Designing a minibinder against 3-oxoacyl-ACP reductase

The target was 3-oxoacyl-ACP reductase from Pseudomonadota, an enzyme of bacterial fatty acid synthesis. The binding site was built mostly from loops and helices, and it mixed aromatic and aliphatic side chains with polar and charged ones.

Target sequence, possibly a single domain of the enzyme: MLQLEQKTAVITGASSGIGRSMALAFAREGARVVVNYNNSVARAETVVSEIRSNGGHAVAIQANVGHPDQVENLIRTTQAEFGKIDIWVNNAGADILTGSGAKLSDEEKLHQLIEIDLKGTIACCWALVPVMQGQGRGVIINMSWDLAIHGFHGRNPQMFAAVKAGVLGFSRSFASTYGPVIRVNILAPGWIHTSFTEEMMDRKYYEARISEIPLGRFGTPEDVAEAAVFLASDASSYMTGEMIKINGGLS

The starting binder had 63 residues in three helices: RRFNLESDDEDKQALVDLVREDGGFMLFNSSAEQAEEFLRVFRRFSEDERAELRELFEESAER

Folding the sequences together gives this model.
Amino acid sequence: MLQLEQKTAVITGASSGIGRSMALAFAREGARVVVNYNNSVARAETVVSEIRSNGGHAVAIQANVGHPDQVENLIRTTQAEFGKIDIWVNNAGADILTGSGAKLSDEEKLHQLIEIDLKGTIACCWALVPVMQGQGRGVIINMSWDLAIHGFHGRNPQMFAAVKAGVLGFSRSFASTYGPVIRVNILAPGWIHTSFTEEMMDRKYYEARISEIPLGRFGTPEDVAEAAVFLASDASSYMTGEMIKINGGLS
Amino acid sequence: RRFNLESDDEDKQALVDLVREDGGFMLFNSSAEQAEEFLRVFRRFSEDERAELRELFEESAER
């Protein structure tokens, strides 16, 4: 039996990166998957097509999680499409690193992270309470950051740590409040391998970075996605309020 | 320290600022799609600009 057979899962910010890898992994394990996106319809439909081409079930649904009325509509549309919501992954985040996001002032970057990463996670969790209570069960996974508590130098790391530590604290209180019906756990990724790490780093810099990681390599989006499958499945049924770092032992 | 760009390219300046700020640490938390965008920008750097950028990375690695 597949680990997520007959489950309906929503993944926010699922058109790219870790969100995409979780959508693919959940569908591989038998889930019906909602690929949420805000701006990137073409990327979201590519993920849906990839799932369907492998025999899975998926739809793409637009919503900006920073707007509570759009969160309500995402929930209603998911229910209309698949009947129930078993699993919800809060992965959507503001892009403060590329394009127009990279050019924002620090105050604007912080505002975006607060509205999307922090308040968006809270809004989704709160909206799901009556839904999951009415169903008699639910599983939530909230994305944090492996260094959220430890921190790292820099203005972007300061802002990211603030909102991702807030997600952790909120999630633990939420778990305490809404068990036994709802389980919520936290995934905290570390360093992830990309085409950027392959092309911009020289070999010496790359080897220095992986020497800091006990498992001797960067993580992959798939490493995170496999942990997400475990947390979404009944294999983790006695876990709630727990943070799992997926960082190769870096921190 | 100055990093002299050969043109008024806001995208190149944003990448330099990111490396200067935290040694490029936040780039390790980017998506594959963000990584492709960084590479599109990086490929517009001249060889001299790339050499200076590598020095910035090395300085951050020593911290």

Every structure and binding outcome described here was predicted by computation, and none was measured. In each step a script made one or more changes to the current lead, meaning the best design up to that point. Changed positions always belong to the binder.

Step 1. The change F38->E, in the second helix, was predicted to impair binding. The phenylalanine had rested against target L97, T98 and F196, a largely nonpolar patch. The glutamate variant could not be placed on the target with confidence, so its contacts were unknown. A likely explanation is that glutamate gave up the ring's packing and put a charge where it was costly to bury. The starting design remained the current lead.

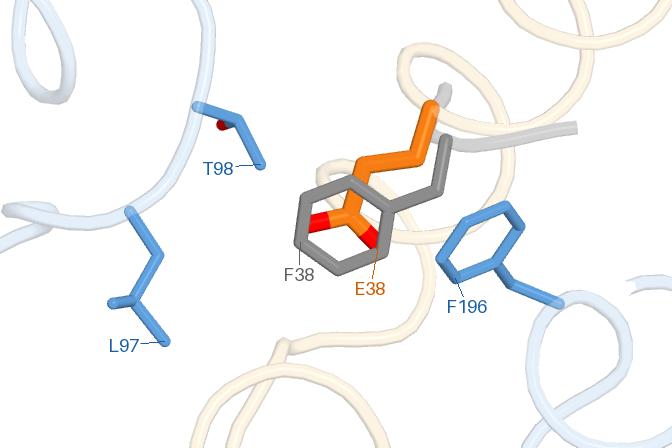
F38->E beside target L97, T98 and F196, with the old side chain in gray, the new one in orange and the target's residues in blue. Here and below, any dashes link polar atoms that lie close in one sampled model; the text counts only contacts that most of the models share.

Step 2. With A32->E, also in the second helix, predicted affinity was higher. Alanine had only grazed target G17, whereas glutamate lay against target S195 and hydrogen-bonded to both its side chain and its backbone. A carboxylate can accept bonds from a hydroxyl and a backbone amide at once. That anchoring apparently outweighed the loss of a hydrogen bond from binder E21 to target R155 and a salt bridge from binder R43 to target E199. This variant became the current lead.

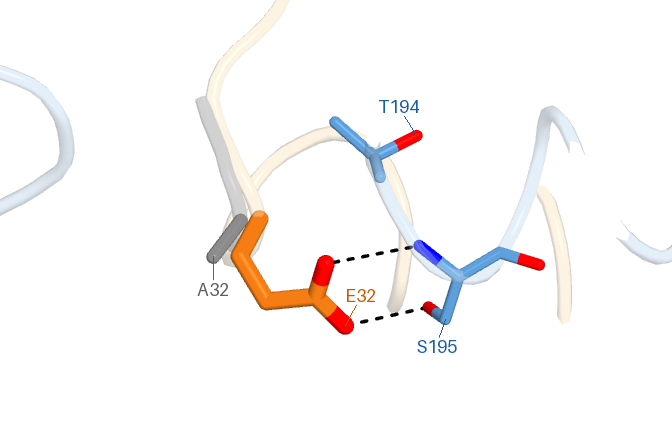
A32->E with target T194 and S195.

Step 3. The paired changes D11->E and F28->V, both in the first helix, were predicted to be deleterious. Binder D11 had formed a salt bridge with target K103, which the longer glutamate did not maintain. Binder F28 had contacted target W191, M201 and F218 and shared a backbone hydrogen bond with target I192, while valine reached only target W145 and W191. Valine is small and poorly suited to helices, so it may have filled this aromatic region badly, but the lost salt bridge could also have been responsible. Neither change was kept.

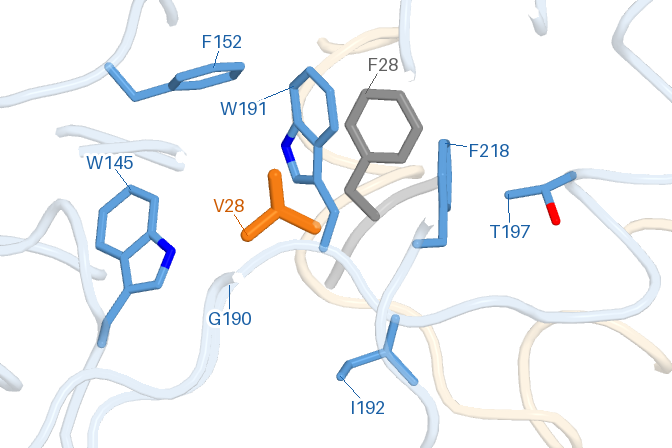
F28->V among target residues including W145, W191, I192 and F218.

Step 4. E33->H, in the second helix, gave lower predicted affinity. Glutamate had sat against target S16 and R43 and hydrogen-bonded to the backbone of target G17. Histidine stayed beside target R43 and formed a hydrogen bond to it, but lost the hold on S16 and G17. Binder D22 also parted from target P157. A negative charge probably suited this spot, between a loop backbone and an arginine, better than a mostly neutral ring. E33 was retained.

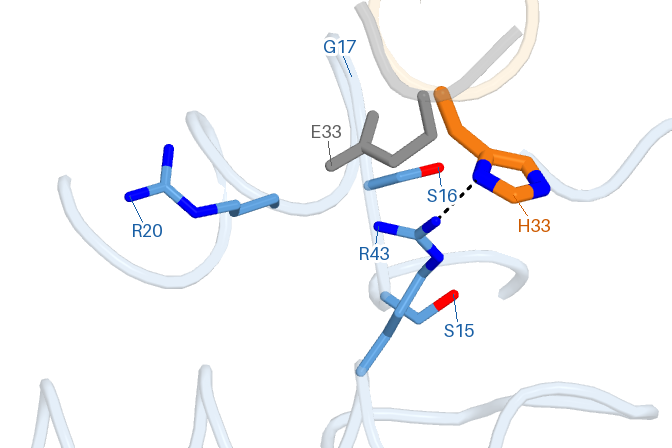
E33->H near target S15, S16, G17, R20 and R43.

Step 5. F25->N, in the first helix, was predicted to be roughly neutral. The ring had lain among target L97, W145, F152, N156, P157 and F160. Asparagine kept the contact with target F152 and added a hydrogen bond to target W191. Meanwhile binder M26 took over target P157 and F160, and binder N29 bonded to the backbone of target G190. These neighbors may have compensated for the missing ring, a reminder that a well-surrounded residue need not be indispensable. The current lead kept F25.

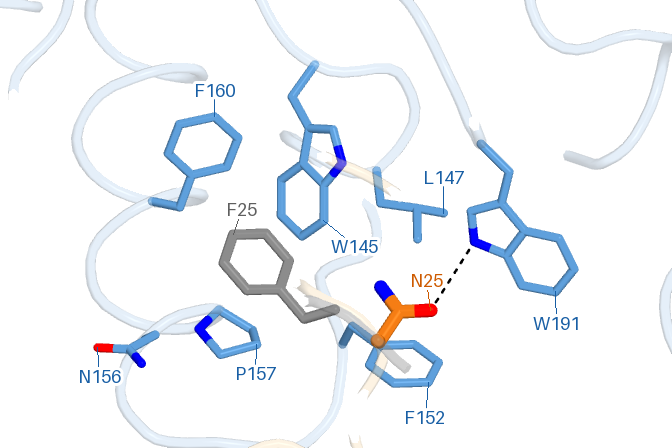
F25->N with target residues including W145, F152, P157, F160 and W191.

Step 6. Together, E32->D, Q34->S, L53->Y and E58->N were predicted to impair binding severely. In the second helix, the shorter D32 left target S195 for target S16 and G17, and S34 kept a hydrogen bond to target D95 but no longer reached target T98. In the third helix, Y53 met target M200 as leucine had, and N58 replaced a like-charge approach to target D202 with a hydrogen bond. Binder F28 also lost its backbone bond to target I192. Given step 2, leaving target S195 was a plausible cost, although no change was isolated. All four were discarded.

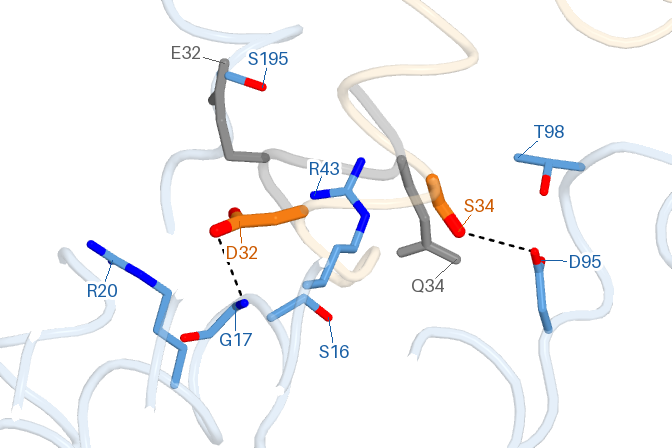
E32->D and Q34->S with target residues including S16, G17, D95, T98 and S195.

Step 7. After L15->W in the first helix and E36->Y in the second, predicted affinity was far lower. Binder L15 had touched target F196, but tryptophan settled on target M200. Binder E36 had lacked a stable partner, and tyrosine now lay against target F196, while binder L27 and F38 both lost contact with that ring. The added bulk seems to have disrupted the existing packing, though either change could have done it. The current lead stayed as it was.

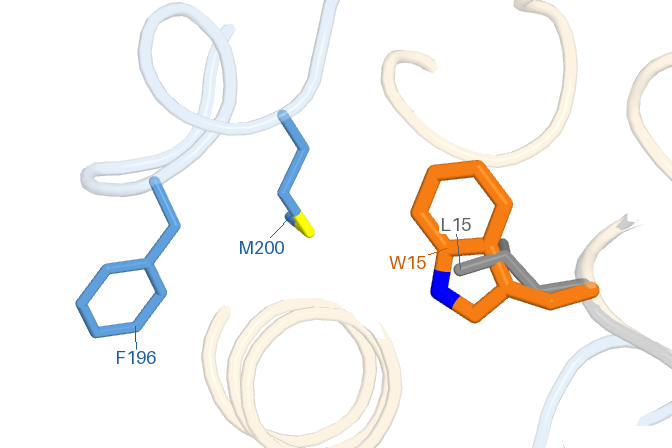
L15->W beside target F196 and M200.

Step 8. N29->M, in the loop between the first two helices, was predicted to be beneficial. Asparagine's hydrogen bond to target W145 gave way to methionine packing against target L97 and T98. Nearby, binder F28 gained target W145 and L147, and binder L27 gained target W191 while losing F196. A flexible nonpolar side chain probably matched this surface better, enough to offset binder D22 letting go of target N156 and P157. M29 joined E32 in the current lead.

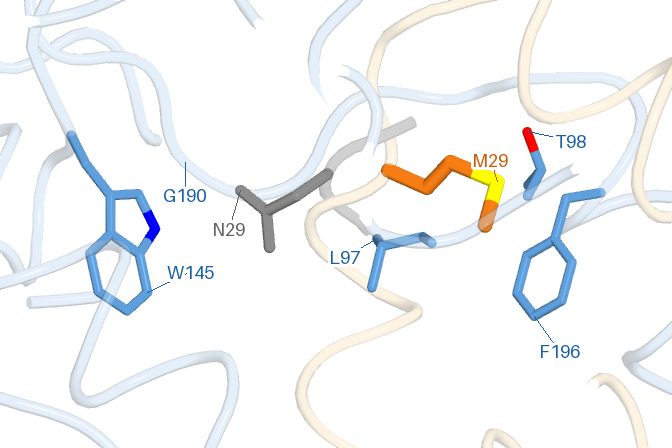
N29->M with target L97, T98, W145, G190 and F196.

Step 9. S30->A, in the same loop, was predicted to be strongly deleterious. Serine had fitted against target I192, while alanine only brushed target L97 and T194. Binder F25 also lost target L97, N156 and P157, and new contacts appeared along the first helix, suggesting that the binder had shifted. The serine may have helped to shape the loop, but its own contacts did not explain so large an effect. S30 stayed.

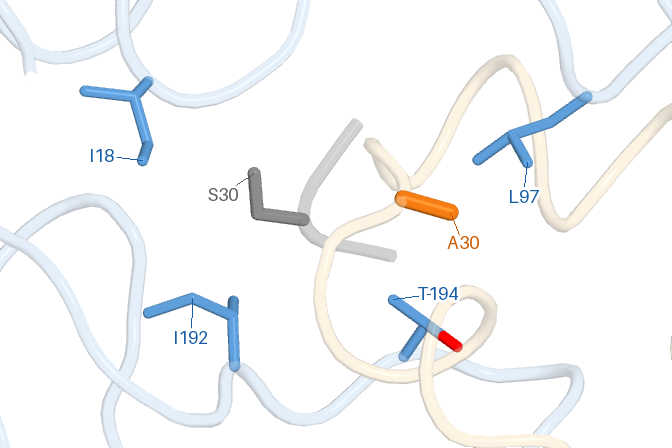
S30->A among target I18, L97, I192 and T194.

Step 10. Predicted affinity was lower with L27->F, in the first helix. Leucine had contacted target W191 and M201. Phenylalanine kept both, added target F196, T197 and M200, and made a backbone hydrogen bond with target I192. These contacts did not account for the outcome. Strain from fitting a rigid ring is one possibility, and the general lesson is that touching more of the target need not mean fitting it better. The change was dropped.

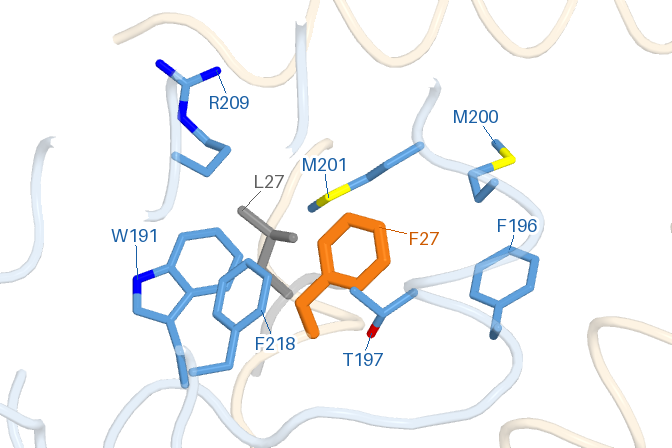
L27->F with target residues including W191, F196, T197, M200 and M201.

Step 11. The combination of G24->K, F28->W, V41->I and R43->Y was predicted to improve binding. In the first helix, G24 had scarcely reached target F152, whereas lysine lay along target F152 and W191 and formed a salt bridge with target E212, despite the nearby positive charge of target R209. W28 kept the phenylalanine's contacts with target W145, L147, F152, G190 and W191 and added a hydrogen bond to target D146. Tryptophan can do both jobs because its ring carries an NH donor. In the second helix, position 41 had no lasting target contact before or after. Binder R43, which had regained its salt bridge to target E199, gave way to a tyrosine that lay against that glutamate and hydrogen-bonded to it. No single change could be credited, and all four entered the current lead.

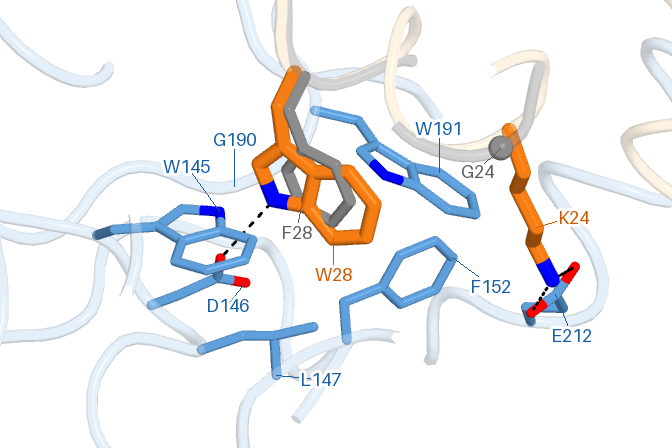
F28->W and G24->K with target residues including W145, D146, F152, W191 and E212.

Step 12. A14->I, in the first helix, was predicted to impair binding. Alanine had nestled against target A102. Isoleucine lay on target K103 instead, and that lysine's salt bridge passed from binder D11 to binder E10. Farther along, binder K24 lost contact with target W191. The branched side chain may have been too large for this close approach and nudged the helix out of place. The current lead kept A14.

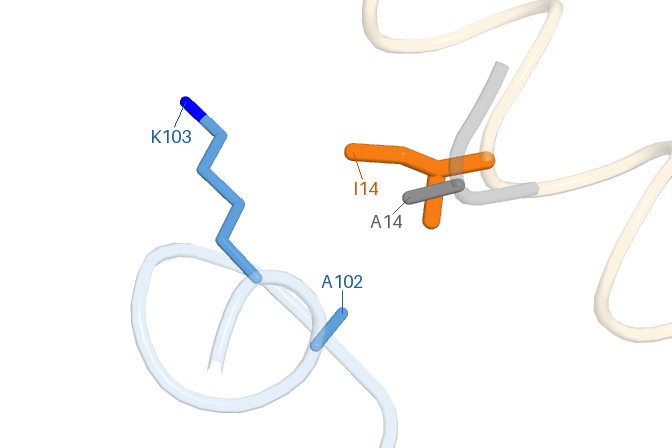
A14->I beside target A102 and K103.

Step 13. V19->I in the first helix and R54->K in the third yielded higher predicted affinity. Valine had made no consistent target contact, and isoleucine just reached target M200. Lysine preserved the arginine's salt bridge to target E199, its hydrogen bond to that residue's backbone and its contact with target M200, and it also packed against E199. A closer fit to this target helix may have helped, but the contact differences were subtle and did not show which change mattered. Both were carried forward.

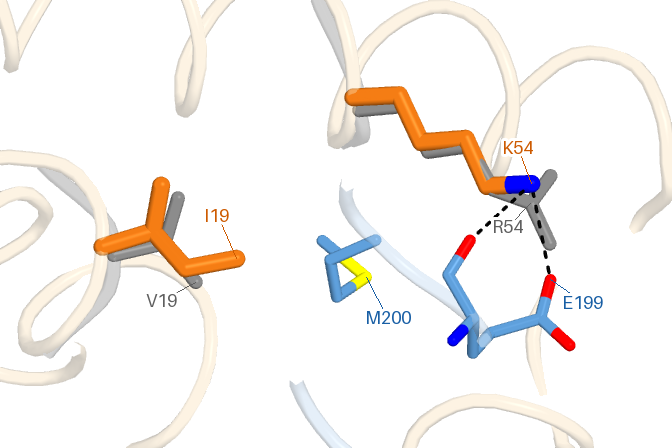
R54->K and V19->I with target E199 and M200.

Step 14. The loop change M29->F was predicted to be deleterious. Methionine had by then been resting on target L97 and F196, and phenylalanine touched these as well as target T98. However, binder S30 lost target I18, and binder E33 lost a backbone hydrogen bond with target S16. Taken with step 8, this suggested that position 29 needed flexibility as well as nonpolar character, since the ring appeared to disturb its neighbors. M29 was retained.

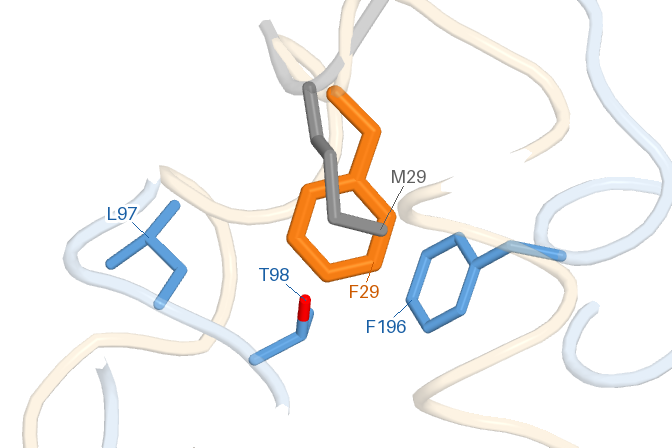
M29->F with target L97, T98 and F196.

Step 15. With K24->G, L27->P, E32->A and K54->R, predicted affinity was much lower. Three of these restored starting residues: G24 gave up target W191 and E212, A32 gave up the hydrogen bonds to target S195, and R54 kept most of the lysine's contacts. Binder L27 had touched target W191, R209 and F218, while proline retained only W191. Proline and glycine both tend to destabilize helices, so the first helix may also have suffered. Step 2 suggested that losing E32 contributed, but the shares could not be separated. The set was rejected.

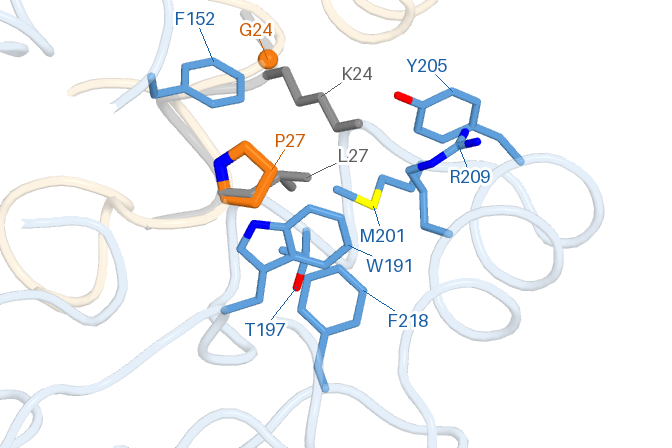
L27->P and K24->G with target residues including F152, W191, R209 and F218.

The best design overall was the one produced in step 13, carrying V19->I, G24->K, F28->W, N29->M, A32->E, V41->I, R43->Y and R54->K. Its interface was modelled with confidence, and its predicted affinity was far higher than that of the starting binder.

Final sequence: RRFNLESDDEDKQALVDLIREDGKFMLWMSSEEQAEEFLRIFYRFSEDERAELKELFEESAER

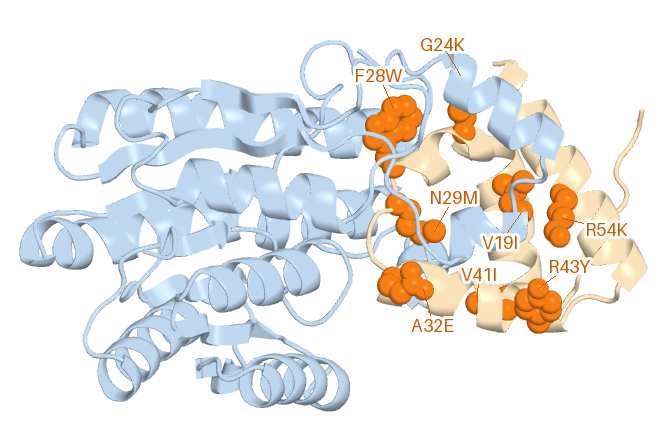
The whole final complex, with the target in pale blue, the binder in pale orange and the side chains that differ from the start as orange spheres.

The predictions favored a binder that covered the target's nonpolar surfaces with closely fitted side chains. At binder position 28, a large aromatic ring faced target W145, F152 and W191, with tryptophan also reaching target D146, although this position was only changed alongside others. Leucine was preferred to phenylalanine at binder position 27, and methionine to both asparagine and phenylalanine at position 29, against target L97. Binder F38, with the untested F42 and F57, covered the region of target F196 and M200. Binder F25 made broad contact, yet asparagine served about as well there.

Around this core, the predictions favored glutamate at binder position 32 for target S195, glutamate at 33 near target S16 and R43, serine at 30 in the loop, and a small alanine at 14 against target A102. Binder K24 paired with target E212, and binder Y43 and K54 with target E199, but their support came only from grouped changes, as did that for binder D11 with target K103. The predictions argued against a negative charge at binder position 38, extra bulk at 14, 27 or 29, and removal of the hydroxyl at 30. Less certainly, they also disfavored shortening the acid at 32, placing proline at 27, and adding large rings at 15 and 36.